# Fitting a nanobody to the helices and tail of bacteriohemerythrin

How do you cover a surface where oily and charged side chains sit shoulder to shoulder? This site on bacteriohemerythrin, from an unclassified Mariprofundus, mixes hydrophobic residues with polar ones across helices and loops. A binder has to bury the first kind without stranding the second, which need either water or a hydrogen-bonding partner.

Target sequence: MLYIRWNEENELGIDIIDEQHRGVVSTINSFYYGVSQGLSKQSLTLTKGMLDEMTIMHFETEERFLEQMGYPHLHSHALLHQKLLTKMSTIYDESIKNSDPEPFLKFLKNWWLHHINEEDRAYARYLEINGKLP

Starting nanobody: QVKLQQSGGGLVQPGGSLRLSCAASESVLSINVVGWYRQAPGNQRELVATIRGDTVTNYADSVKGRFTISRDNAKNTVYLQMNNLEPGDTAVYYCNLFDISRRFRAYDYWGQGTQVTVSS

Co-folded model of the target and the binder:
């Protein structure tokens, strides 16, 4: 059972971004599976590290692309990215301390689905209206 | 690996014009975002202009109406035509290719930089 079900409605129509979004979702689902199999805190932390690296790489790609396309709300969008990285770290540390992964998983699912479907959708609409979609 | 070779630049009086050129080692300019950045002493590098395809352009507010980015696909070259230059345009100008054509990772390639000096 996948924790986050990816479907075509989540796609923005920007190939590299959509592929990176699928990578992030896949990594979250791998973390969820590890929890369901009773993996050690060490093993879960390695998967969390993979999620961190994927997320940072994705944010860098997205922000550079939006800069080059002249997205007017790039600054506020990048602030959302920075807040995620901080909050993800804090919530994960508490989940490990408390031996309770559910707040971390719920945070990731809610944040990523909202971010992709609302905030990223907004920039995709900007690009479409301005004839800038790749 | 893509290599970007810059040419043009130099010293010009205020109100003058220069054209910068950026030649790519491969036929990749039409499918990627290509642009110009500049960096004056003591400042961060800032975006000047970008082009994707033939007509998708973006310009910094400070250069709109004065600078024009264009490309020549036969020569694998992108140009920055700079008109009505001001002392504030003095900087090292860098050509950039942001390669988003790969499946999963994007790559940045940078030219070597060229000095533009607008005498006061």
């Amino acid at each position: 059972m996948l924790y986050i079900r990816w479907n075509e409605e989540n796609e923005l129509g920007i190939d590299i971004i959509d592929e990176q979004h699928r990578g992030v979702v896949s990594t979250i689902n791998s973390f969820y599976y590890g929890v369901s199999q009773g993996l050690s805190k060490q093993s879960l932390t390695l998967t969390k590290g993979m999620l961190d690296e994927m997320t940072i790489m994705h944010f860098e790609t997205e922000e550079r692309f939006l800069e080059q396309m002249g997205y007017p709300h790039l600054h506020s969008h990048a602030l959302l990215h920075q807040k995620l990285l901080t909050k993800m770290s804090t919530i994960y540390d508490e989940s490990i301390k408390n031996s309770d992964p559910e707040p971390f998983l719920k945070f990731l699912k809610n944040w990523w689905l909202h971010h992709i479907n609302e905030e990223d959708r907004a920039y995709a609409r900007y690009l479409e209206i301005n004839g800038k979609l790749p | 690996q893509v290599k970007l070779q810059q040419s043009g630049g130099g010293l010009v009086q205020p109100g003058g014009s220069l054209r910068l050129s950026c030649a790519a080692s491969e036929s990749v300019l039409s499918i990627n975002v290509v642009g110009w950045y500049r960096q004056a002493p003591g400042n961060q590098r800032e975006l000047v202009a970008t082009i994707r395809g033939d007509t998708v352009t973006n310009y910094a507010d400070s250069v709109k109406g004065r600078f024009t980015i264009s490309r020549d696909n036969a020569k694998n070259t992108v140009y920055l035509q700079m008109n009505n230059l001001e002392p504030g345009d003095t900087a090292v100008y860098y050509c950039n290719l942001f390669d988003i054509s790969r499946r999963f990772r994007a790559y940045d390639y940078w030219g070597q930089g060229t000095q533009v000096t607008v005498s006061s």

All structures and binding outcomes here are computed predictions, not measurements. Numbering runs sequentially along each chain, not by an antibody scheme. At each step, a script makes two mutations in the nanobody, and the result is compared with the current lead, initially the starting design.

## CDR3 and the helical face

Q: What happens with Phe104→Tyr and Asp108→Ser?

A: Phe104 lies against target Glu19, Gln20, Met54 and Met57, while Asp108 forms a salt bridge with target Arg64. The pair comes out far behind in the prediction, with no reliable bound arrangement. Burying a hydroxyl near methionines or removing the bridging charge could each be costly.

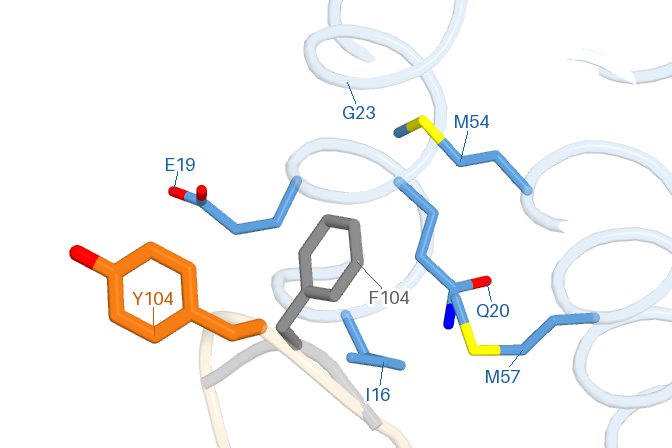
Phe104→Tyr near target Glu19, Gln20, Met54 and Met57, with the old side chain gray, the new one orange and target residues blue. In every panel, a dashed line is a polar contact in that particular model; the discussion ignores those that don't recur across predictions.

## CDR2 and the target's C-terminal tail

Q: How do Arg52→Trp and Asp108→Glu fare?

A: Arg52 hydrogen-bonds to the backbone of target Lys132 and Leu133 and touches Pro134; Asp108 pairs with target Arg64. This design ranks higher and becomes the current lead. Trp52 spreads across target Phe65, Met69, Leu133 and Pro134, and Glu108 keeps the salt bridge. A broad ring plausibly suits this oily patch, though the longer acid may contribute too.

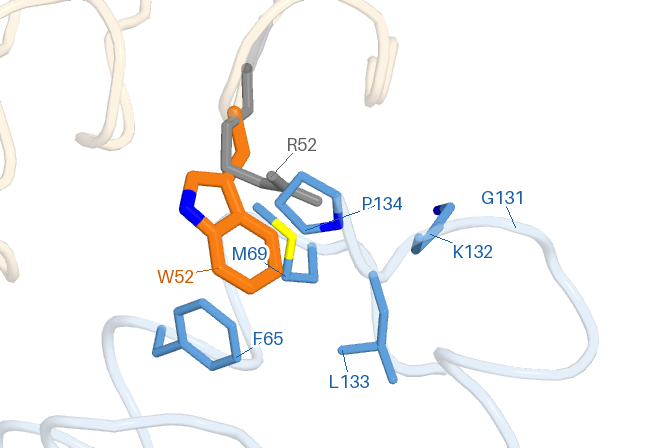
Arg52→Trp among target Phe65, Met69, Leu133 and Pro134.

Q: What about Trp52→Asn with Val56→Tyr?

A: Trp52 covers that patch, and Val56 rests on target Lys132 and Pro134. The variant is expected to be a weaker binder. Asn52 reaches only target Met69, while Tyr56 meets Gly131 and Lys132. The likely cost is lost hydrophobic cover, as neither now touches Pro134.

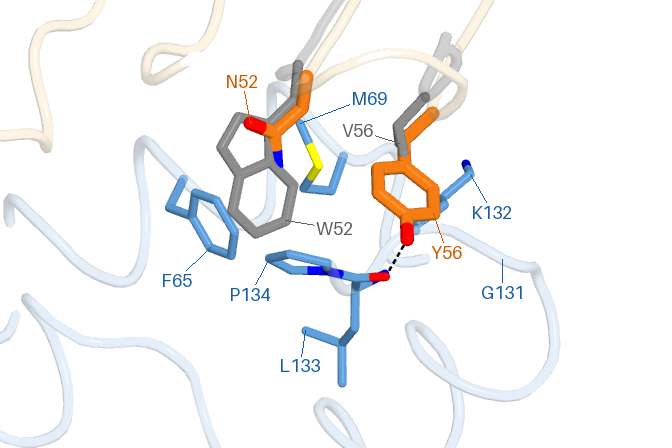
Trp52→Asn and Val56→Tyr near target Phe65, Met69, Lys132 and Pro134.

Q: Where do Thr57→Val and Asn96→Gln take us?

A: Thr57 grazes target Lys132, and Asn96, in CDR3, hydrogen-bonds to target Gln68. The prediction is about level, so the lead stays. Gln96 preserves that bond. Val57 contacts target Met69 and Lys132, bonding to the latter through its backbone, but the binder's Val56 loses Lys132. Gains and losses may cancel.

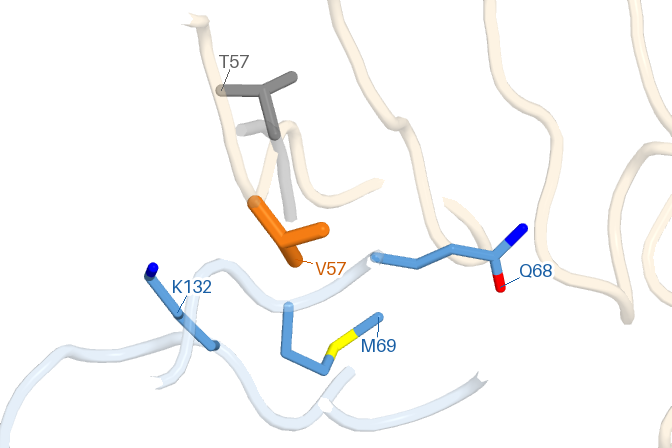
Thr57→Val beside target Gln68, Met69 and Lys132.

## The CDR loops along the helices

Q: What do Ile31→Glu and Arg103→Ser do?

A: Ile31, in CDR1, has no consistent target contact, whereas Arg103 makes a salt bridge with target Glu19. The predicted effect is positive, and both mutations join the lead. Glu31 also lacks a steady partner, Ser103 only brushes target Ile16, and the binder's Arg105 now meets target Met57. These contacts don't clearly explain the gain, but the Glu19 bridge appears dispensable.

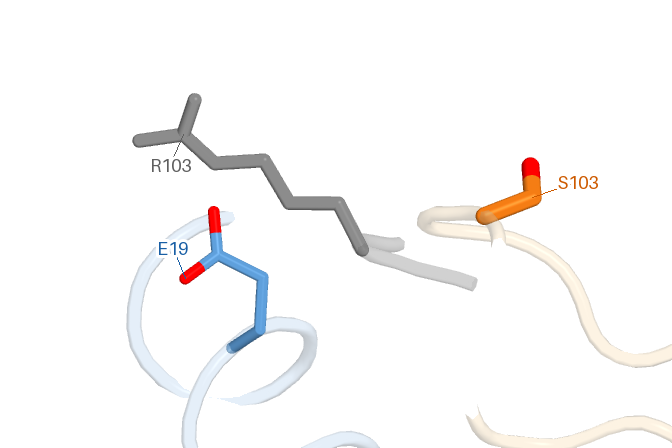
Arg103→Ser next to target Glu19.

Q: How does the model treat Asn58→Ile and Ile100→Trp?

A: Asn58, in CDR2, touches target Met69 and hydrogen-bonds to Lys132 and the Gln68 backbone. Ile100 sits on target Ile16 and Phe65. By the model, this pair is much less likely to bind. Trp100 adds target Ile14, but Ile58 loses both hydrogen bonds, and framework Tyr37 loses its bond to target Gln68. Extra oily contact apparently cannot replace this polar network, or the bulky ring may disturb the fit.

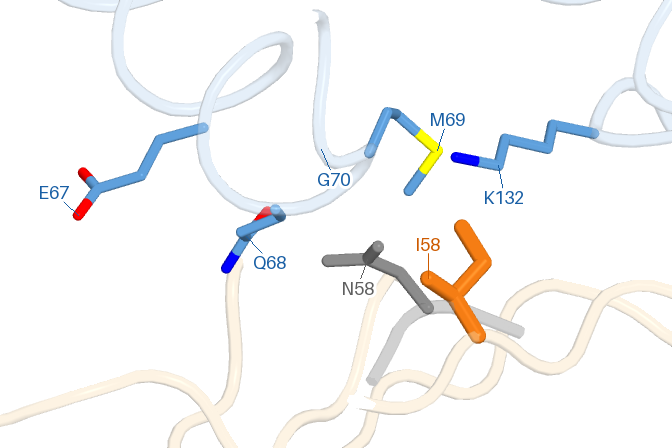
Asn58→Ile near target Gln68, Met69 and Lys132.

Q: What follows from Phe98→Asn and Phe104→Leu?

A: Phe98 nestles against target Thr61, Arg64, Phe65 and Gln68, while Phe104 spans target Glu19, Gln20, Met54 and Met57. The design ranks lower. Asn98 offers just a hydrogen bond to Gln68, and Leu104 no longer reaches Met54. Both smaller side chains probably leave surface uncovered.

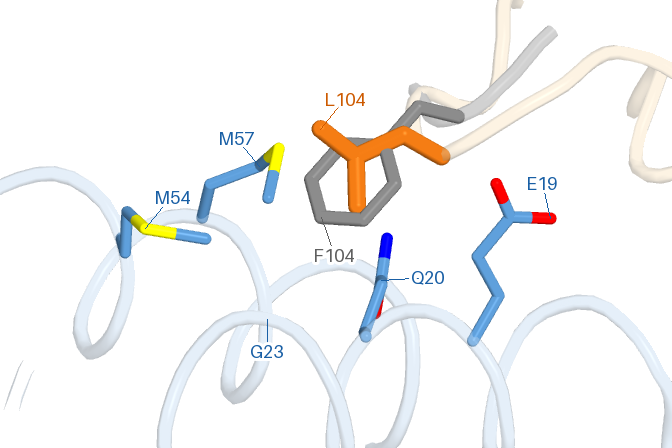
Phe104→Leu facing target Glu19, Gln20, Met54 and Met57.

Q: And Thr50→Asn with Phe98→Ile?

A: Thr50, in CDR2, leans on target Gln68 and hydrogen-bonds to its backbone; Phe98 lies along the same helix. Predicted binding is far weaker. Asn50 keeps the bond but loses the packing, and Ile98 gives up target Thr61 and Phe65. Framework Tyr37 and Leu47 lose contacts too, suggesting a looser fit along this helix.

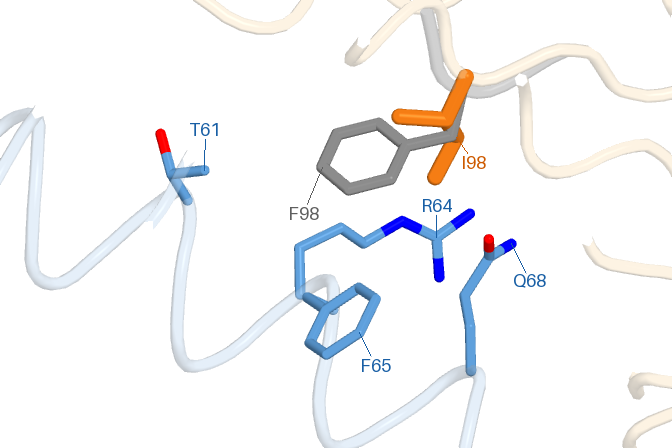
Phe98→Ile against target Thr61, Arg64, Phe65 and Gln68.

Q: How do Phe98→Tyr and Arg105→Leu compare with the lead?

A: Phe98 touches target Thr61, Arg64, Phe65 and Gln68, and Arg105 rests on target Met57. The pair comes out behind in the prediction. Leu105 retains Met57, while Tyr98 trades packing on Thr61 for a hydrogen bond to its backbone. That bond may not repay the cost of taking a hydroxyl out of water, though Leu105 could also be responsible.

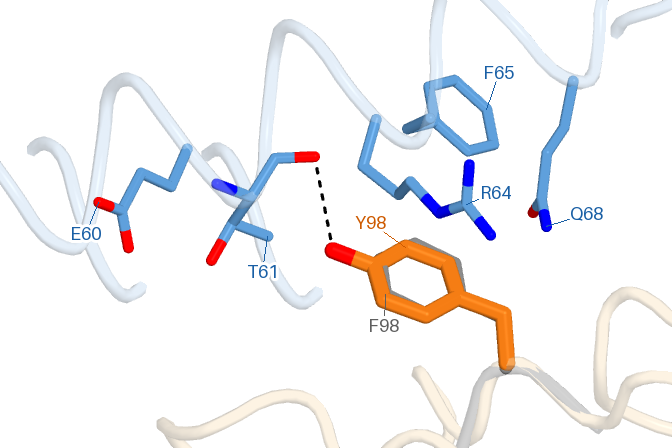
Phe98→Tyr near target Thr61, Arg64, Phe65 and Gln68.

## Around Phe65, Met57 and the tail

Q: What is the effect of Trp52→Gly and Ile100→Leu?

A: In the current lead, Trp52 contacts target Ile14, Phe65, Met69, Leu133 and Pro134, and Ile100 contacts target Ile16 and Phe65. The predicted effect is strongly negative, and the model finds no convincing way to dock the design. Deleting the large ring seems the likelier cause, since leucine keeps isoleucine's size and oiliness.

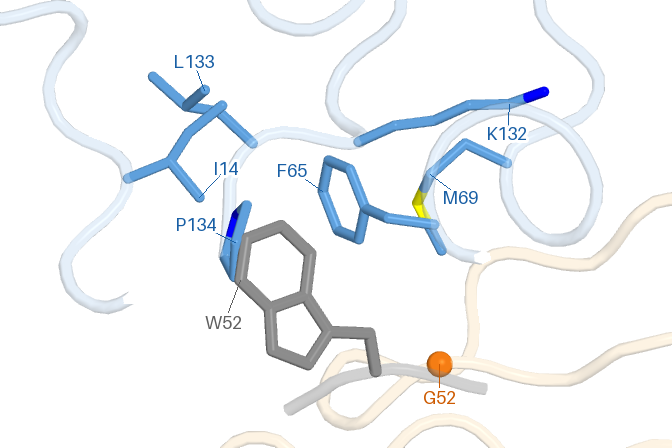
Trp52→Gly near target Ile14, Phe65, Met69, Leu133 and Pro134.

Q: What comes of Val56→Ile and Arg105→Tyr?

A: Val56 lies along target Lys132, Leu133 and Pro134, and Arg105 touches target Met57. The design ranks about the same, leaving the lead in place. Both replacements keep those partners, which suggests that either position can accept another side chain with enough nonpolar surface.

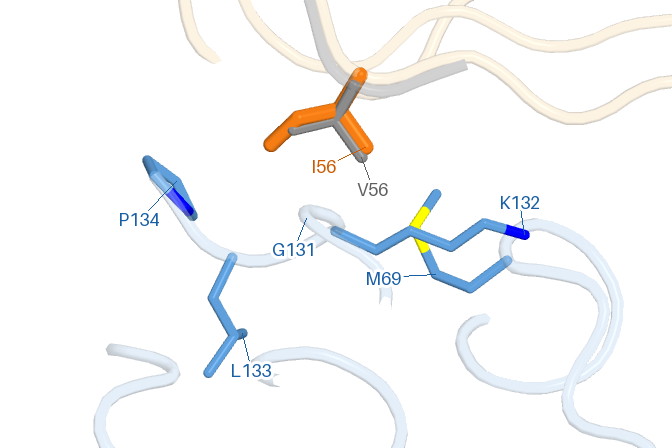
Val56→Ile along target Lys132, Leu133 and Pro134.

Q: How about Ile100→Thr and Ser103→Tyr?

A: Ile100 links target Ile16 and Phe65, while Ser103 makes only glancing contact with Ile16. The model rates this variant less likely to bind. Thr100 loses Phe65, Tyr103 settles against target Glu19, and the binder's Arg105 leaves target Met57. The smaller, more polar threonine may cover the oily surface poorly, or tyrosine may shift the loop.

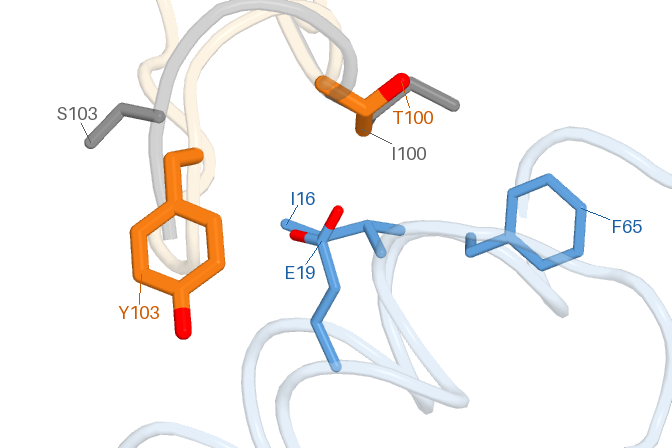
Ile100→Thr and Ser103→Tyr near target Ile16, Glu19 and Phe65.

Q: Where do Gly53→Asp and Phe104→Val land?

A: Gly53, in CDR2, has no lasting target contact, and Phe104 covers target Glu19, Gln20, Met54 and Met57. A weaker binder is expected. Asp53 meets target Pro134, which offers no positive charge to pair with. Val104 keeps Glu19 and a backbone hydrogen bond to Gln20 but misses both methionines, probably because it is too short.

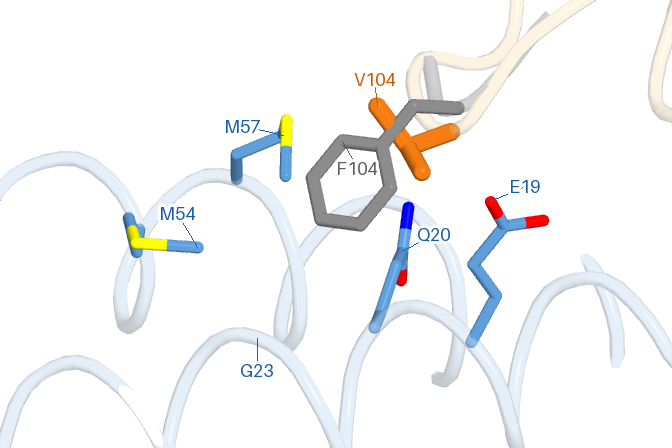
Phe104→Val near target Glu19, Gln20, Met54 and Met57.

Q: What does the model make of Val56→Asp and Arg105→Trp?

A: Val56 touches target Lys132, Leu133 and Pro134, and Arg105 meets target Met57. This pair ranks far lower. Trp105 still reaches Met57, but Asp56 keeps only Lys132, without forming a salt bridge. A carboxylate is plausibly a poor match for the tail's leucine and proline, although tryptophan's bulk may also matter.

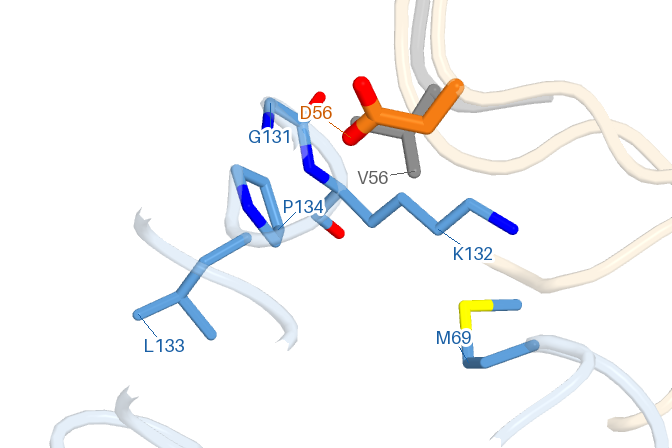
Val56→Asp beside target Lys132, Leu133 and Pro134.

Q: What happens with Trp52→Ile and Ser103→Trp?

A: Trp52 spans the patch from target Ile14 and Phe65 to the tail, and Ser103 skims target Ile16. The design comes out far behind in the prediction. Ile52 holds only target Met69 and Pro134, while Trp103 hardly reaches target Glu19. Position 52 seems to need breadth as well as oiliness, and the ring at 103 finds little to cover.

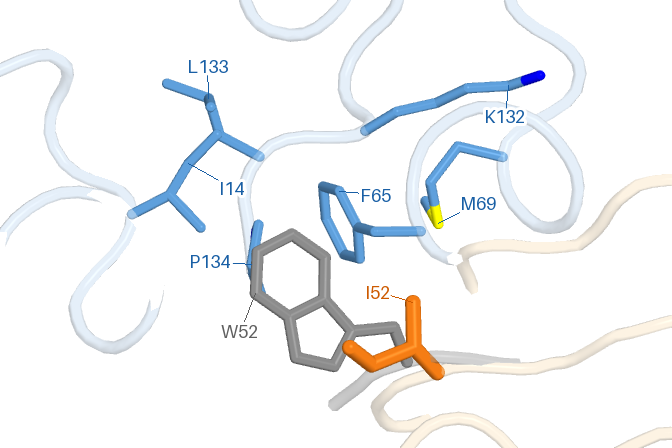
Trp52→Ile among target Ile14, Phe65, Met69, Leu133 and Pro134.

Q: How do Val56→Ile and Arg105→Lys fare together?

A: Val56 sits on target Lys132, Leu133 and Pro134, with Arg105 on target Met57. Expected binding is essentially unchanged, and the lead stands. The contacts persist, as one might expect of conservative swaps. Lysine and tyrosine at 105 perform similarly alongside Ile56, so positive charge there looks optional.

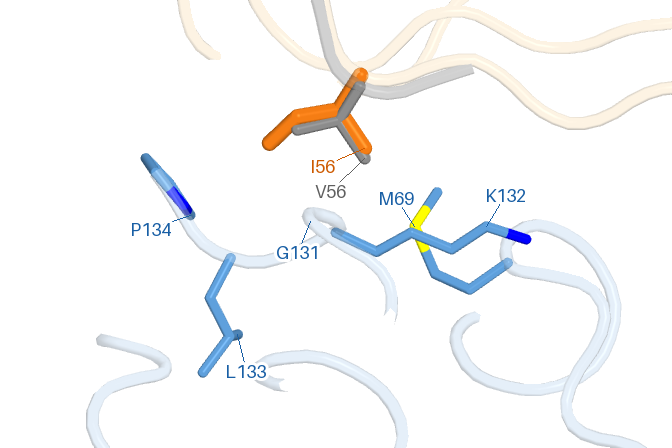
Val56→Ile next to target Lys132, Leu133 and Pro134.

Q: What about Thr57→Met and Ser103→Asp?

A: Thr57 lightly touches target Lys132, as Ser103 does target Ile16. The predicted effect is roughly neutral, so neither mutation is kept. Asp103 stays peripheral. Met57 of the binder gains target Met69 and a backbone hydrogen bond to Lys132, but neighbouring Val56 loses target Lys132 and Pro134. As with Val57, contact seems to be redistributed more than added.

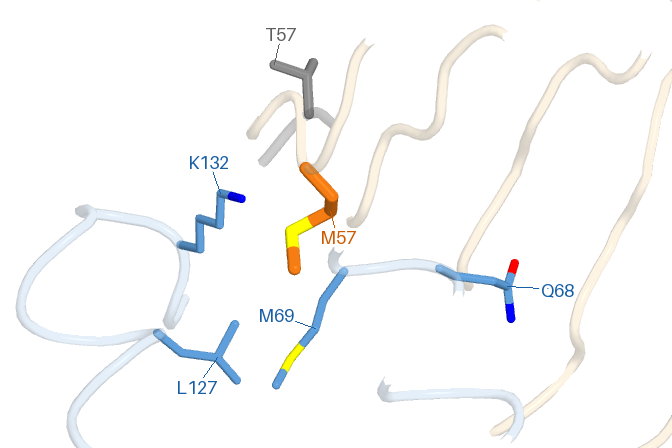
Binder Thr57→Met near target Gln68, Met69 and Lys132.

## The whole interface

The best design carries Ile31→Glu, Arg52→Trp, Arg103→Ser and Asp108→Glu. It ranks far higher than the start in the prediction, with a confidently modelled interface.

Final nanobody: QVKLQQSGGGLVQPGGSLRLSCAASESVLSENVVGWYRQAPGNQRELVATIWGDTVTNYADSVKGRFTISRDNAKNTVYLQMNNLEPGDTAVYYCNLFDISRSFRAYEYWGQGTQVTVSS

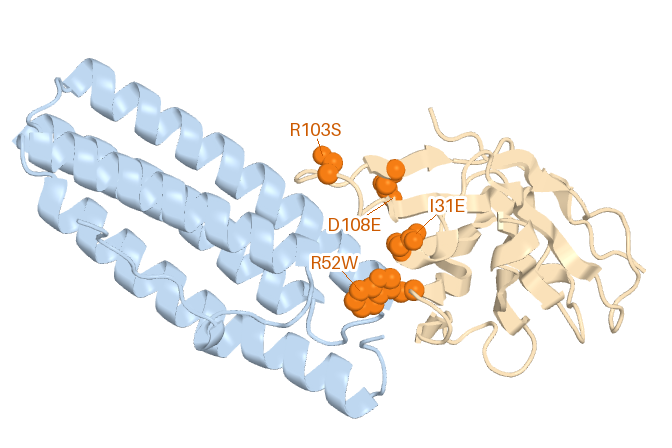
The final complex, with the target pale blue, the binder pale orange and side chains that differ from the start as orange spheres.

Because mutations come in pairs, preferences at single positions are inferences. The predictions favor a broad tryptophan at binder position 52, joining target Phe65 and Met69 to the tail. They favor phenylalanine at 98, along the Thr61–Gln68 stretch, and at 104, reaching Met54 and Met57. Branched hydrophobic residues complete the cover: isoleucine at 100, and valine or isoleucine at 56.

Around that core, the modelled interface keeps polar partners for the target's polar groups. Binder Tyr37, Thr50, Asn58 and Asn96 hydrogen-bond to target Gln68, and an acid at 108 pairs with target Arg64. Positions 57 and 105 look more permissive, and 103 does well with a small polar residue.

The predictions argue against shrinking the aromatic residues, adding hydroxyls to the two phenylalanines, placing an acid at 56 or trading the hydrogen bonds of Asn58 for oily contact.